User: The target is a low-complexity protein from Cyanophyceae: MLELYRQGQRNFSNIDLSNAQLRSVVLIGIDLRGSTLNKADLSSANLIESNLTGANLIETNLRGALLRGANFSDADLSWANLTWSNSSNSKFIRANLSVTNFSGANLIEADFTGSIMKGSNLRGTNLRGAIFKNLRTCADTEFSGVRNLDDRTRLYLCTIASGTHPFTKNDSRQTLGCPI
The starting nanobody, numbered sequentially along its chain: QVQLVESGGGLVQAGGSLRLSCAVSGRTSSVRVVGWFRQAPGKEREFVAGIARFNGFSYVADSAKGRFTISRDNAKNSVYLQMDSLKPEDTALYYCAAIRNLRDLRIWEEEEYDYWGQGTQVTVSS

This is the structural model for those sequences.
């Protein structure tokens, strides 16, 4: 894959990259639609404007990755590590984000429309302009220290927030600052 | 089938340190969380610390917070519990345990754990 990418190929849809060691690789604009990347190491990778629609990203390491404008719509990111990523303007529309770790990520204008966020961690994220429309759930989600979350979005999230985060043990509604 | 073997226990003076290791073998790809529990004589087994193998989550129980650190080395299929500033009340049999699928999303509950090691004894003298 990497050699063909360096030669200008961008279409790598429906390929198997499970367990691949892709730390710090440059894959700007790559098309990985429907690909399998479970347990791949993409830490610090450059995936700006990549297409990961419908990809299997279960337990994928994306720590510190550059994901600006990346499209994860319909992807399965359950148990993935997106800590400290730049995920600004990324799309997670209808994504499975169960037990996904976003701690410290830049999520400016990220789109979570229709996603599953059960047991997710948004601690310390920047949520300016982030879209939380029609979430399927955000039960058990950690929100401590989120920045720039607008009041209307906070009120919406408070109507559906419940439970306790599986690792931080914090009450989800309390971390969001919801009224009793 | 998953097997867990603890090591690194022993006798140590108060204020001392030990590093426990949990070696995970068998179908290791199915293991998502490894936890440490301990049981002192005459007491119920209690959660000490837990770590997810892939997504960067860990948690240390309040009784050990600031003194114990949990870490992992996935290349060696191993999880470590670094125990510093040990106290006599840390004397216990220490077990590692593994979760394949987190059913109730509560890593501190022993009912979530499918596989258990035999335990390693830690004894802290005054």
């Amino acid at each position: 894959m990497l050699e063909l990418y360096r030669q200008g190929q961008r279409n790598f849809s429906n390929i198997d990259l499970s367990n691949a060691q892709l730390r710090s690789v440059v894959l700007i604009g790559i098309d990985l639609r429907g690909s399998t990347l479970n347990k791949a190491d993409l830490s610090s990778a450059n995936l700006i404007e990549s297409n990961l629609t419908g990809a299997n990203l279960i337990e994928t390491n994306l720590r510190g990755a550059l994901l600006r404008g990346a499209n994860f719509s319909d992807a399965d990111l359950s148990w993935a590590n997106l800590t400290w990523s730049n995920s600004s303007n990324s799309k997670f529309i209808r994504a499975n984000l169960s037990v996904t770790n976003f701690s410290g990520a830049n999520l400016i204008e990220a789109d979570f429309t229709g996603s599953i966020m059960k047991g997710s961690n948004l601690r310390g994220t920047n949520l300016r302009g982030a879209i939380f429309k029609n979430l399927r759930t955000c039960a058990d989600t950690e929100f401590s220290g989120v920045r720039n979350l607008d009041d209307r979005t906070r009120l919406y999230l408070c109507t559906i927030a419940s439970g306790t985060h599986p690792f931080t043990k914090n009450d989800s509604r309390q971390t969001l600052g919801c009224p009793i | 089938q998953v097997q867990l073997v603890e090591s690194g226990g022993g006798l140590v003076q108060a204020g001392g340190s030990l590093r426990l290791s949990c070696a995970v073998s068998g179908r290791t790809s199915s293991v998502r969380v490894v936890g440490w529990f301990r049981q002192a004589p005459g007491k119920e087994r209690e959660f000490v610390a837990g770590i997810a193998r892939f997504n960067g989550f860990s948690y240390v129980a309040d009784s050990a917070k600031g003194r114990f650190t949990i870490s992992r080395d996935n290349a060696k299929n191993s999880v470590y519990l670094q125990m510093d500033s040990l106290k006599p009340e840390d004397t216990a049999l220490y077990y590692c345990a593994a979760i394949r699928n987190l059913r109730d999303l509560r890593i501190w509950e022993e009912e979530e754990y499918d596989y258990w090691g035999q335990g390693t004894q830690v004894t802290v003298s005054s």

Model: All structures and binding effects here are predicted by computation, not measured in a laboratory.

User: If we make Arg32Val in the binder's CDR1, do we lose predicted affinity?

Model: Yes, it falls sharply, and the starting design remains the reference. Arg32 forms a salt bridge with the target's Glu59 and rests against its Trp79, whereas the mutant has no reliable bound structure. Valine probably lacks both the charge and the reach this site needs.

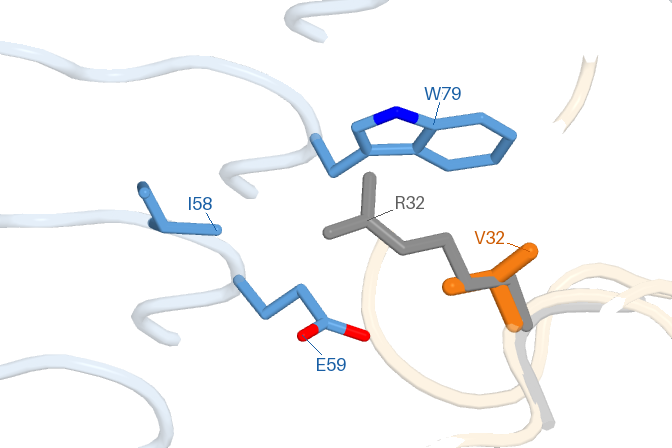
Arg32Val near the target's Glu59 and Trp79, with the old side chain gray, the new one orange and target residues blue. These views use one predicted model apiece and draw its polar contacts as dashes; only those that persist from model to model count as bonds in the text.

User: Is Gly56Arg + Tyr59Met + Leu102Gln + Leu105Ser predicted to bind more strongly or more weakly than the reference?

Model: Much more weakly, so it is dropped. In CDR2, Gly56 grazes the target's Asn81 and Asn101, and Tyr59 lies against its Phe167 and Lys169. In CDR3, Leu102 meets the target's Trp79, and Leu105 its Lys118 and Pro166. The mutant cannot be placed with confidence. Crowding by arginine or lost hydrophobic packing could be responsible, but no single mutation can be blamed.

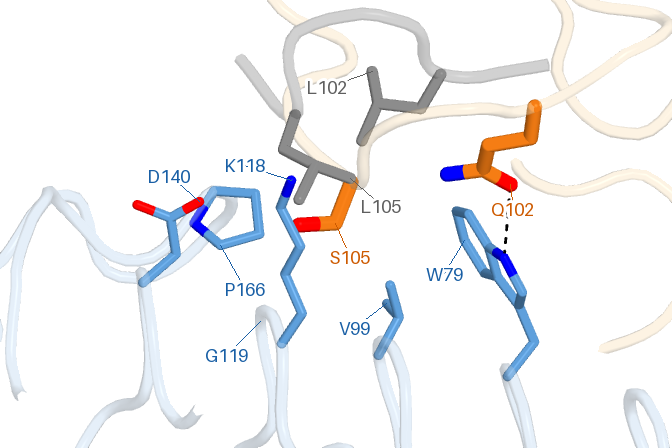
Leu102Gln and Leu105Ser with the target's Trp79, Lys118 and Pro166.

User: Is Phe57Pro, in CDR2, predicted to improve on the reference?

Model: No, it is a step backward, and phenylalanine stays. Phe57 spans the target's Val99, Asn101, Asn121, His165 and Phe167, of which proline keeps only Phe167. The binder's Asn55 also shifts toward the target's Asn61 and Asn81, losing its hydrogen bond to the Val99 backbone. Proline seems too short for this patch and may distort the loop.

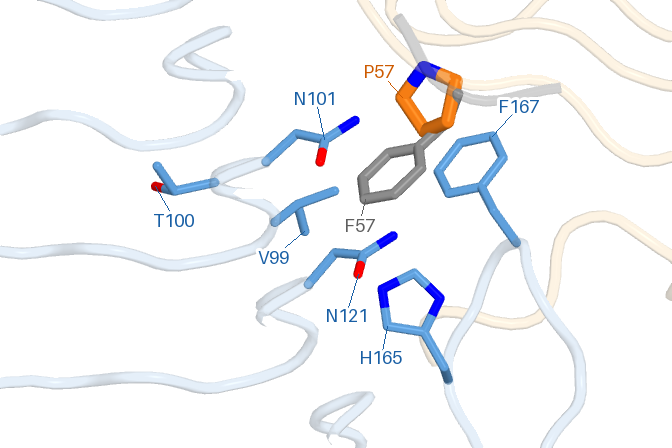
Phe57Pro with the target's Val99, Asn101, Asn121, His165 and Phe167.

User: Can Tyr59Phe be regarded as beneficial for predicted binding?

Model: No, it makes little difference and is not adopted. Either ring sits against the target's Phe167 and Lys169, which suggests that the tyrosine hydroxyl adds little.

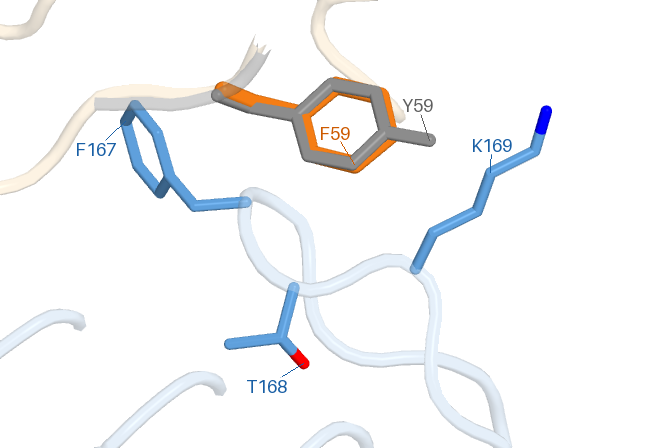
Tyr59Phe with the target's Phe167 and Lys169.

User: Is Ile107Val, in CDR3, deleterious to predicted binding?

Model: No, it is advantageous, and this mutant becomes the reference. Valine keeps isoleucine's contact with the target's Phe167 and adds a backbone-to-backbone hydrogen bond with its Pro166. Elsewhere, the binder's Asn55 gains contact with the target's Asn81, while the binder's Val33 loses Phe167. The smaller side chain may let the backbones approach closely enough to pair.

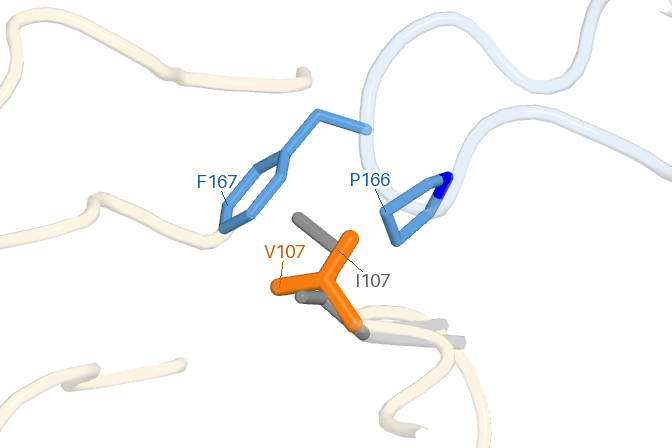
Ile107Val with the target's Pro166 and Phe167.

User: If we make Arg106Lys next door, does predicted affinity fall?

Model: No, it is about the same, and the reference is unchanged. Arginine only brushes the target's Pro166, and lysine brushes Pro166 and Thr164. A swap that preserves charge at the rim of the interface probably has little to disturb.

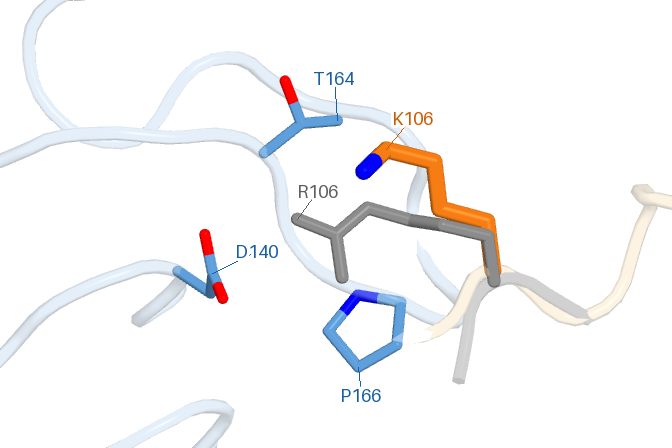
Arg106Lys with the target's Thr164 and Pro166.

User: Does Asn55Asp, in CDR2, give a stronger or a weaker predicted binder?

Model: A far weaker one, so asparagine stays. Asn55 nestles against the target's Trp79 and Asn81 and hydrogen-bonds to its Val99 backbone, while its own backbone bonds to the target's Asn101. With aspartate, no dependable complex emerges. The likely reason is that aspartate cannot donate a side-chain hydrogen bond and puts a negative charge beside a backbone carbonyl.

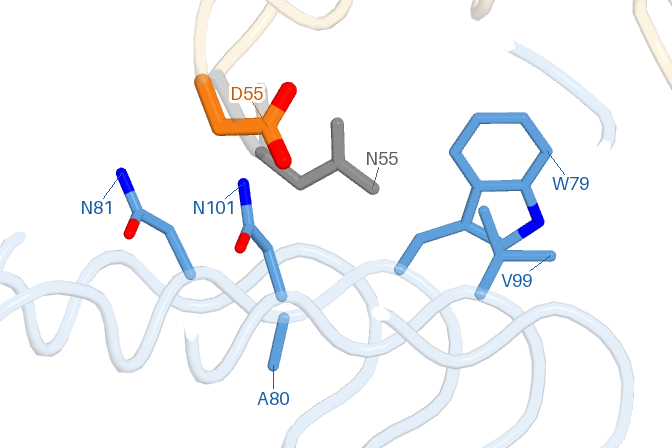
Asn55Asp with the target's Trp79, Asn81, Val99 and Asn101.

User: Is the neighboring Phe54Leu expected to be an improvement?

Model: No, it is predicted to bind worse and is set aside. Both phenylalanine and leucine lean on the target's Lys39 and Glu59, so the contacts do not explain the decline.

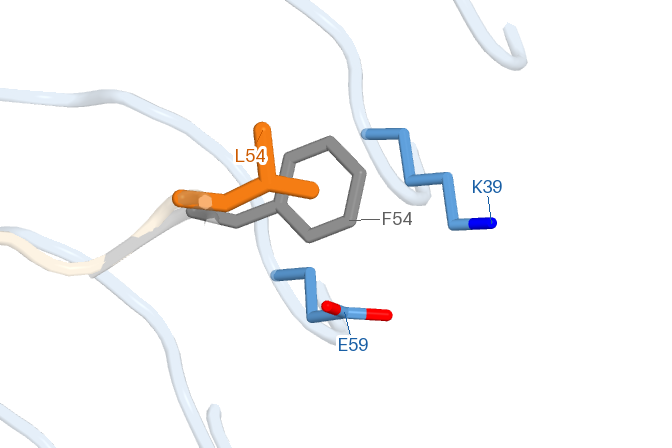
Phe54Leu with the target's Lys39 and Glu59.

User: Does Trp108Ile, in CDR3, benefit predicted engagement of the target?

Model: No, it is detrimental, and tryptophan stays. Trp108 covers the target's Thr164, Pro166 and Lys169, whereas isoleucine just skims Lys169. The backbone hydrogen bond from the binder's Val107 to Pro166 also disappears, so the broad ring probably helps hold CDR3 against this target loop.

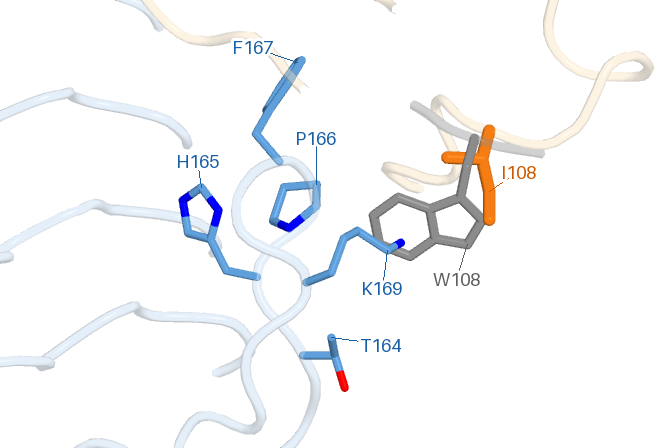
Trp108Ile with the target's Thr164, Pro166 and Lys169.

User: Is Phe57Met predicted to harm binding?

Model: No, it helps, and it joins Ile107Val in the reference. Methionine gives up the target's His165 but keeps its Val99, Asn101, Asn121 and Phe167. The binder's Val33 regains Phe167, and its Asn55 now also lies against Asn101. A long, flexible side chain may fill the patch that proline cannot, while letting nearby residues settle better than a rigid phenyl ring does.

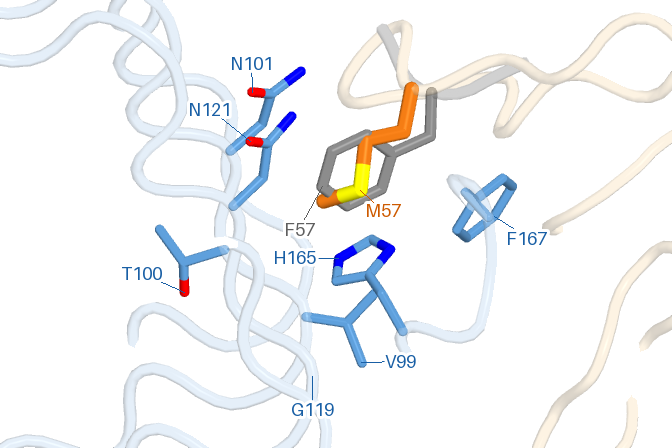
Phe57Met with the target's Val99, Asn101, Asn121, His165 and Phe167.

User: If we make Arg32Lys, do we lose predicted affinity?

Model: No, it holds about level, and the reference keeps arginine. Lysine preserves the salt bridge with the target's Glu59 and the contact with its Trp79. Taken with the valine result, this suggests that either long, positive side chain will serve.

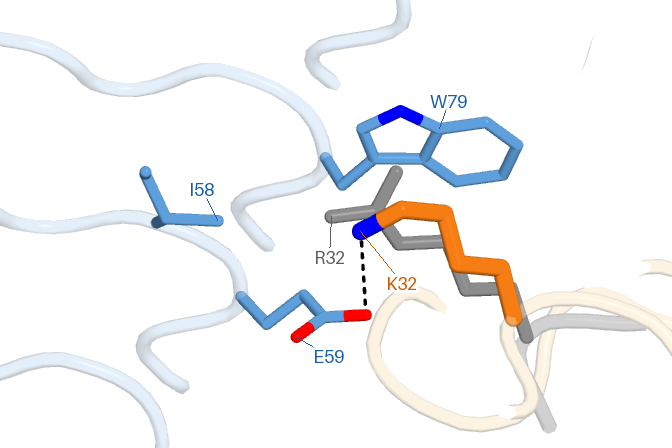
Arg32Lys with the target's Glu59 and Trp79.

User: Is Trp108Val modelled as stronger or weaker than the reference?

Model: Weaker, so it is discarded. Valine has no lasting contact with the target, leaving Thr164, Pro166 and Lys169 without the tryptophan ring. The binder's Leu105 gains the target's Val99, but its Val33 loses Phe167, its Tyr59 loses Thr168, and its Val107 loses the hydrogen bond to Pro166. As with isoleucine, a small branched side chain seems unable to support the loop.

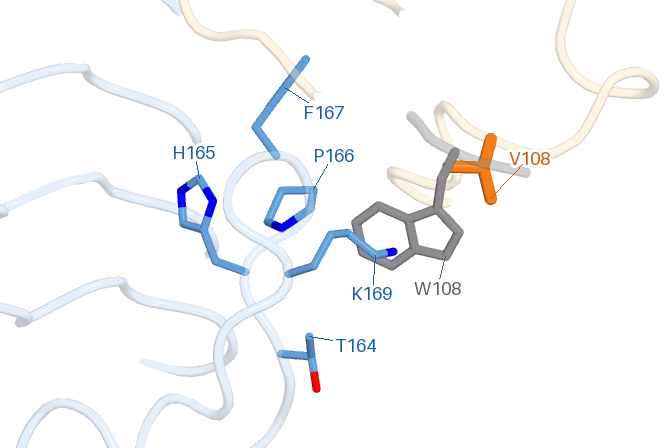
Trp108Val with the target's Thr164, Pro166 and Lys169.

User: Is Ala52Ser + Met57Val + Tyr59Phe + Val107Ala predicted to improve on the reference?

Model: No, it is a large step backward, and none of it is kept. In the reference, all these positions touch the target's Phe167, and Ala52 in CDR2 also meets its Trp79. The mutant has no convincing binding arrangement. Tyr59Phe was neutral alone, so shorter side chains at 57 and 107 or added polarity at 52 may be spoiling the packing around Phe167, though their effects cannot be separated.

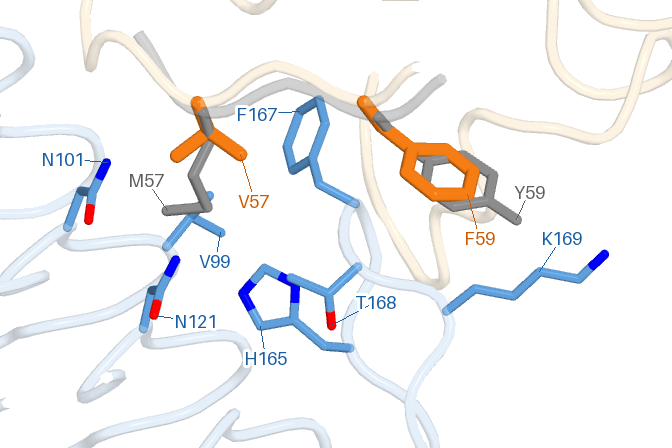
Met57Val and Tyr59Phe with the target's Val99, Asn101, Phe167 and Lys169.

User: Can Arg32Lys + Phe54Ala + Leu102Glu + Arg106Lys be regarded as beneficial for predicted binding?

Model: Yes, and the whole set enters the reference. Lys32 keeps the salt bridge with the target's Glu59, and Lys106, like arginine, only grazes its Pro166. Ala54 retains Glu59 but lets go of the target's Lys39. Glu102 rests on the target's Trp79, whereas Leu102 has no stable contact in the preceding reference. The binder's Asn55 also gains a hydrogen bond to the Trp79 backbone.

These new contacts may account for the gain, but no one mutation can be credited, even though each lysine swap was neutral alone. Position 54 evidently does not need a ring in this combination.

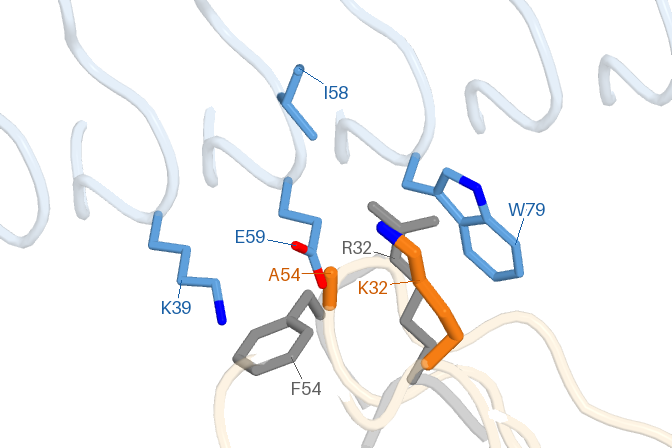
Arg32Lys and Phe54Ala with the target's Lys39, Glu59 and Trp79.

User: Is Ile51Val, in CDR2, deleterious to predicted binding?

Model: No, it is neutral, and isoleucine stays. Either residue makes only glancing contact with the target's Phe167, so removing a methyl group probably matters little.

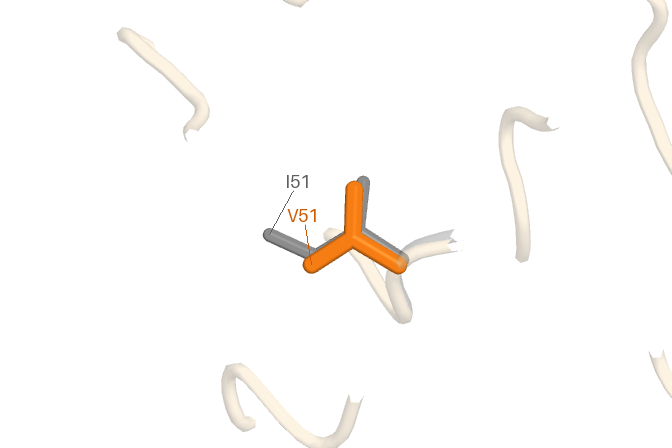
Ile51Val, with no target residue close enough to be drawn.

User: Which design is best overall, and what does this target want?

Model: The best carries Arg32Lys + Phe54Ala + Phe57Met + Leu102Glu + Arg106Lys + Ile107Val. It has a confidently modelled interface and is predicted to bind far better than the start.
Its sequence is: QVQLVESGGGLVQAGGSLRLSCAVSGRTSSVKVVGWFRQAPGKEREFVAGIARANGMSYVADSAKGRFTISRDNAKNSVYLQMDSLKPEDTALYYCAAIRNERDLKVWEEEEYDYWGQGTQVTVSS

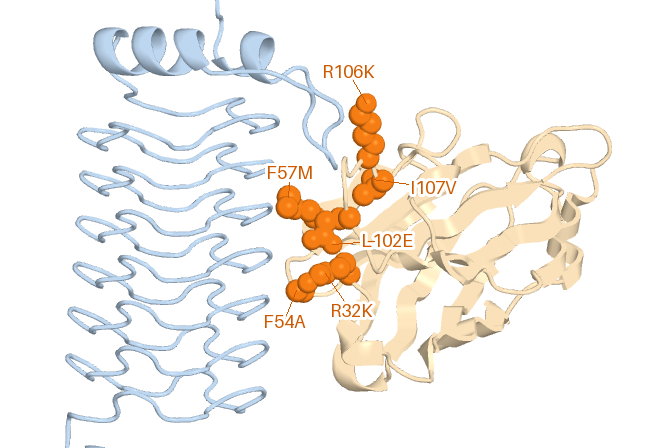
The final complex, with the target pale blue, the binder pale orange and side chains that differ from the start as orange spheres.

The predictions favor a binder that surrounds the target's Trp79 and Phe167, with the binder's Val33, Ala52 and Leu105 touching both. They favor lysine or arginine at binder position 32 to pair with the target's Glu59, and asparagine at 55 to hydrogen-bond with the target's backbone. Flexible methionine is preferred at 57, and either tyrosine or phenylalanine suits 59. In CDR3, they favor compact valine at 107 and broad tryptophan at 108 against the target's Pro166 loop.

Binder positions 51 and 106 tolerate conservative swaps, while Ala54 and Glu102 are supported only as part of a combination. The predictions argue against valine at 32, leucine at 54, aspartate at 55, proline at 57, small branched residues at 108, and trimming several side chains around the target's Phe167 at once.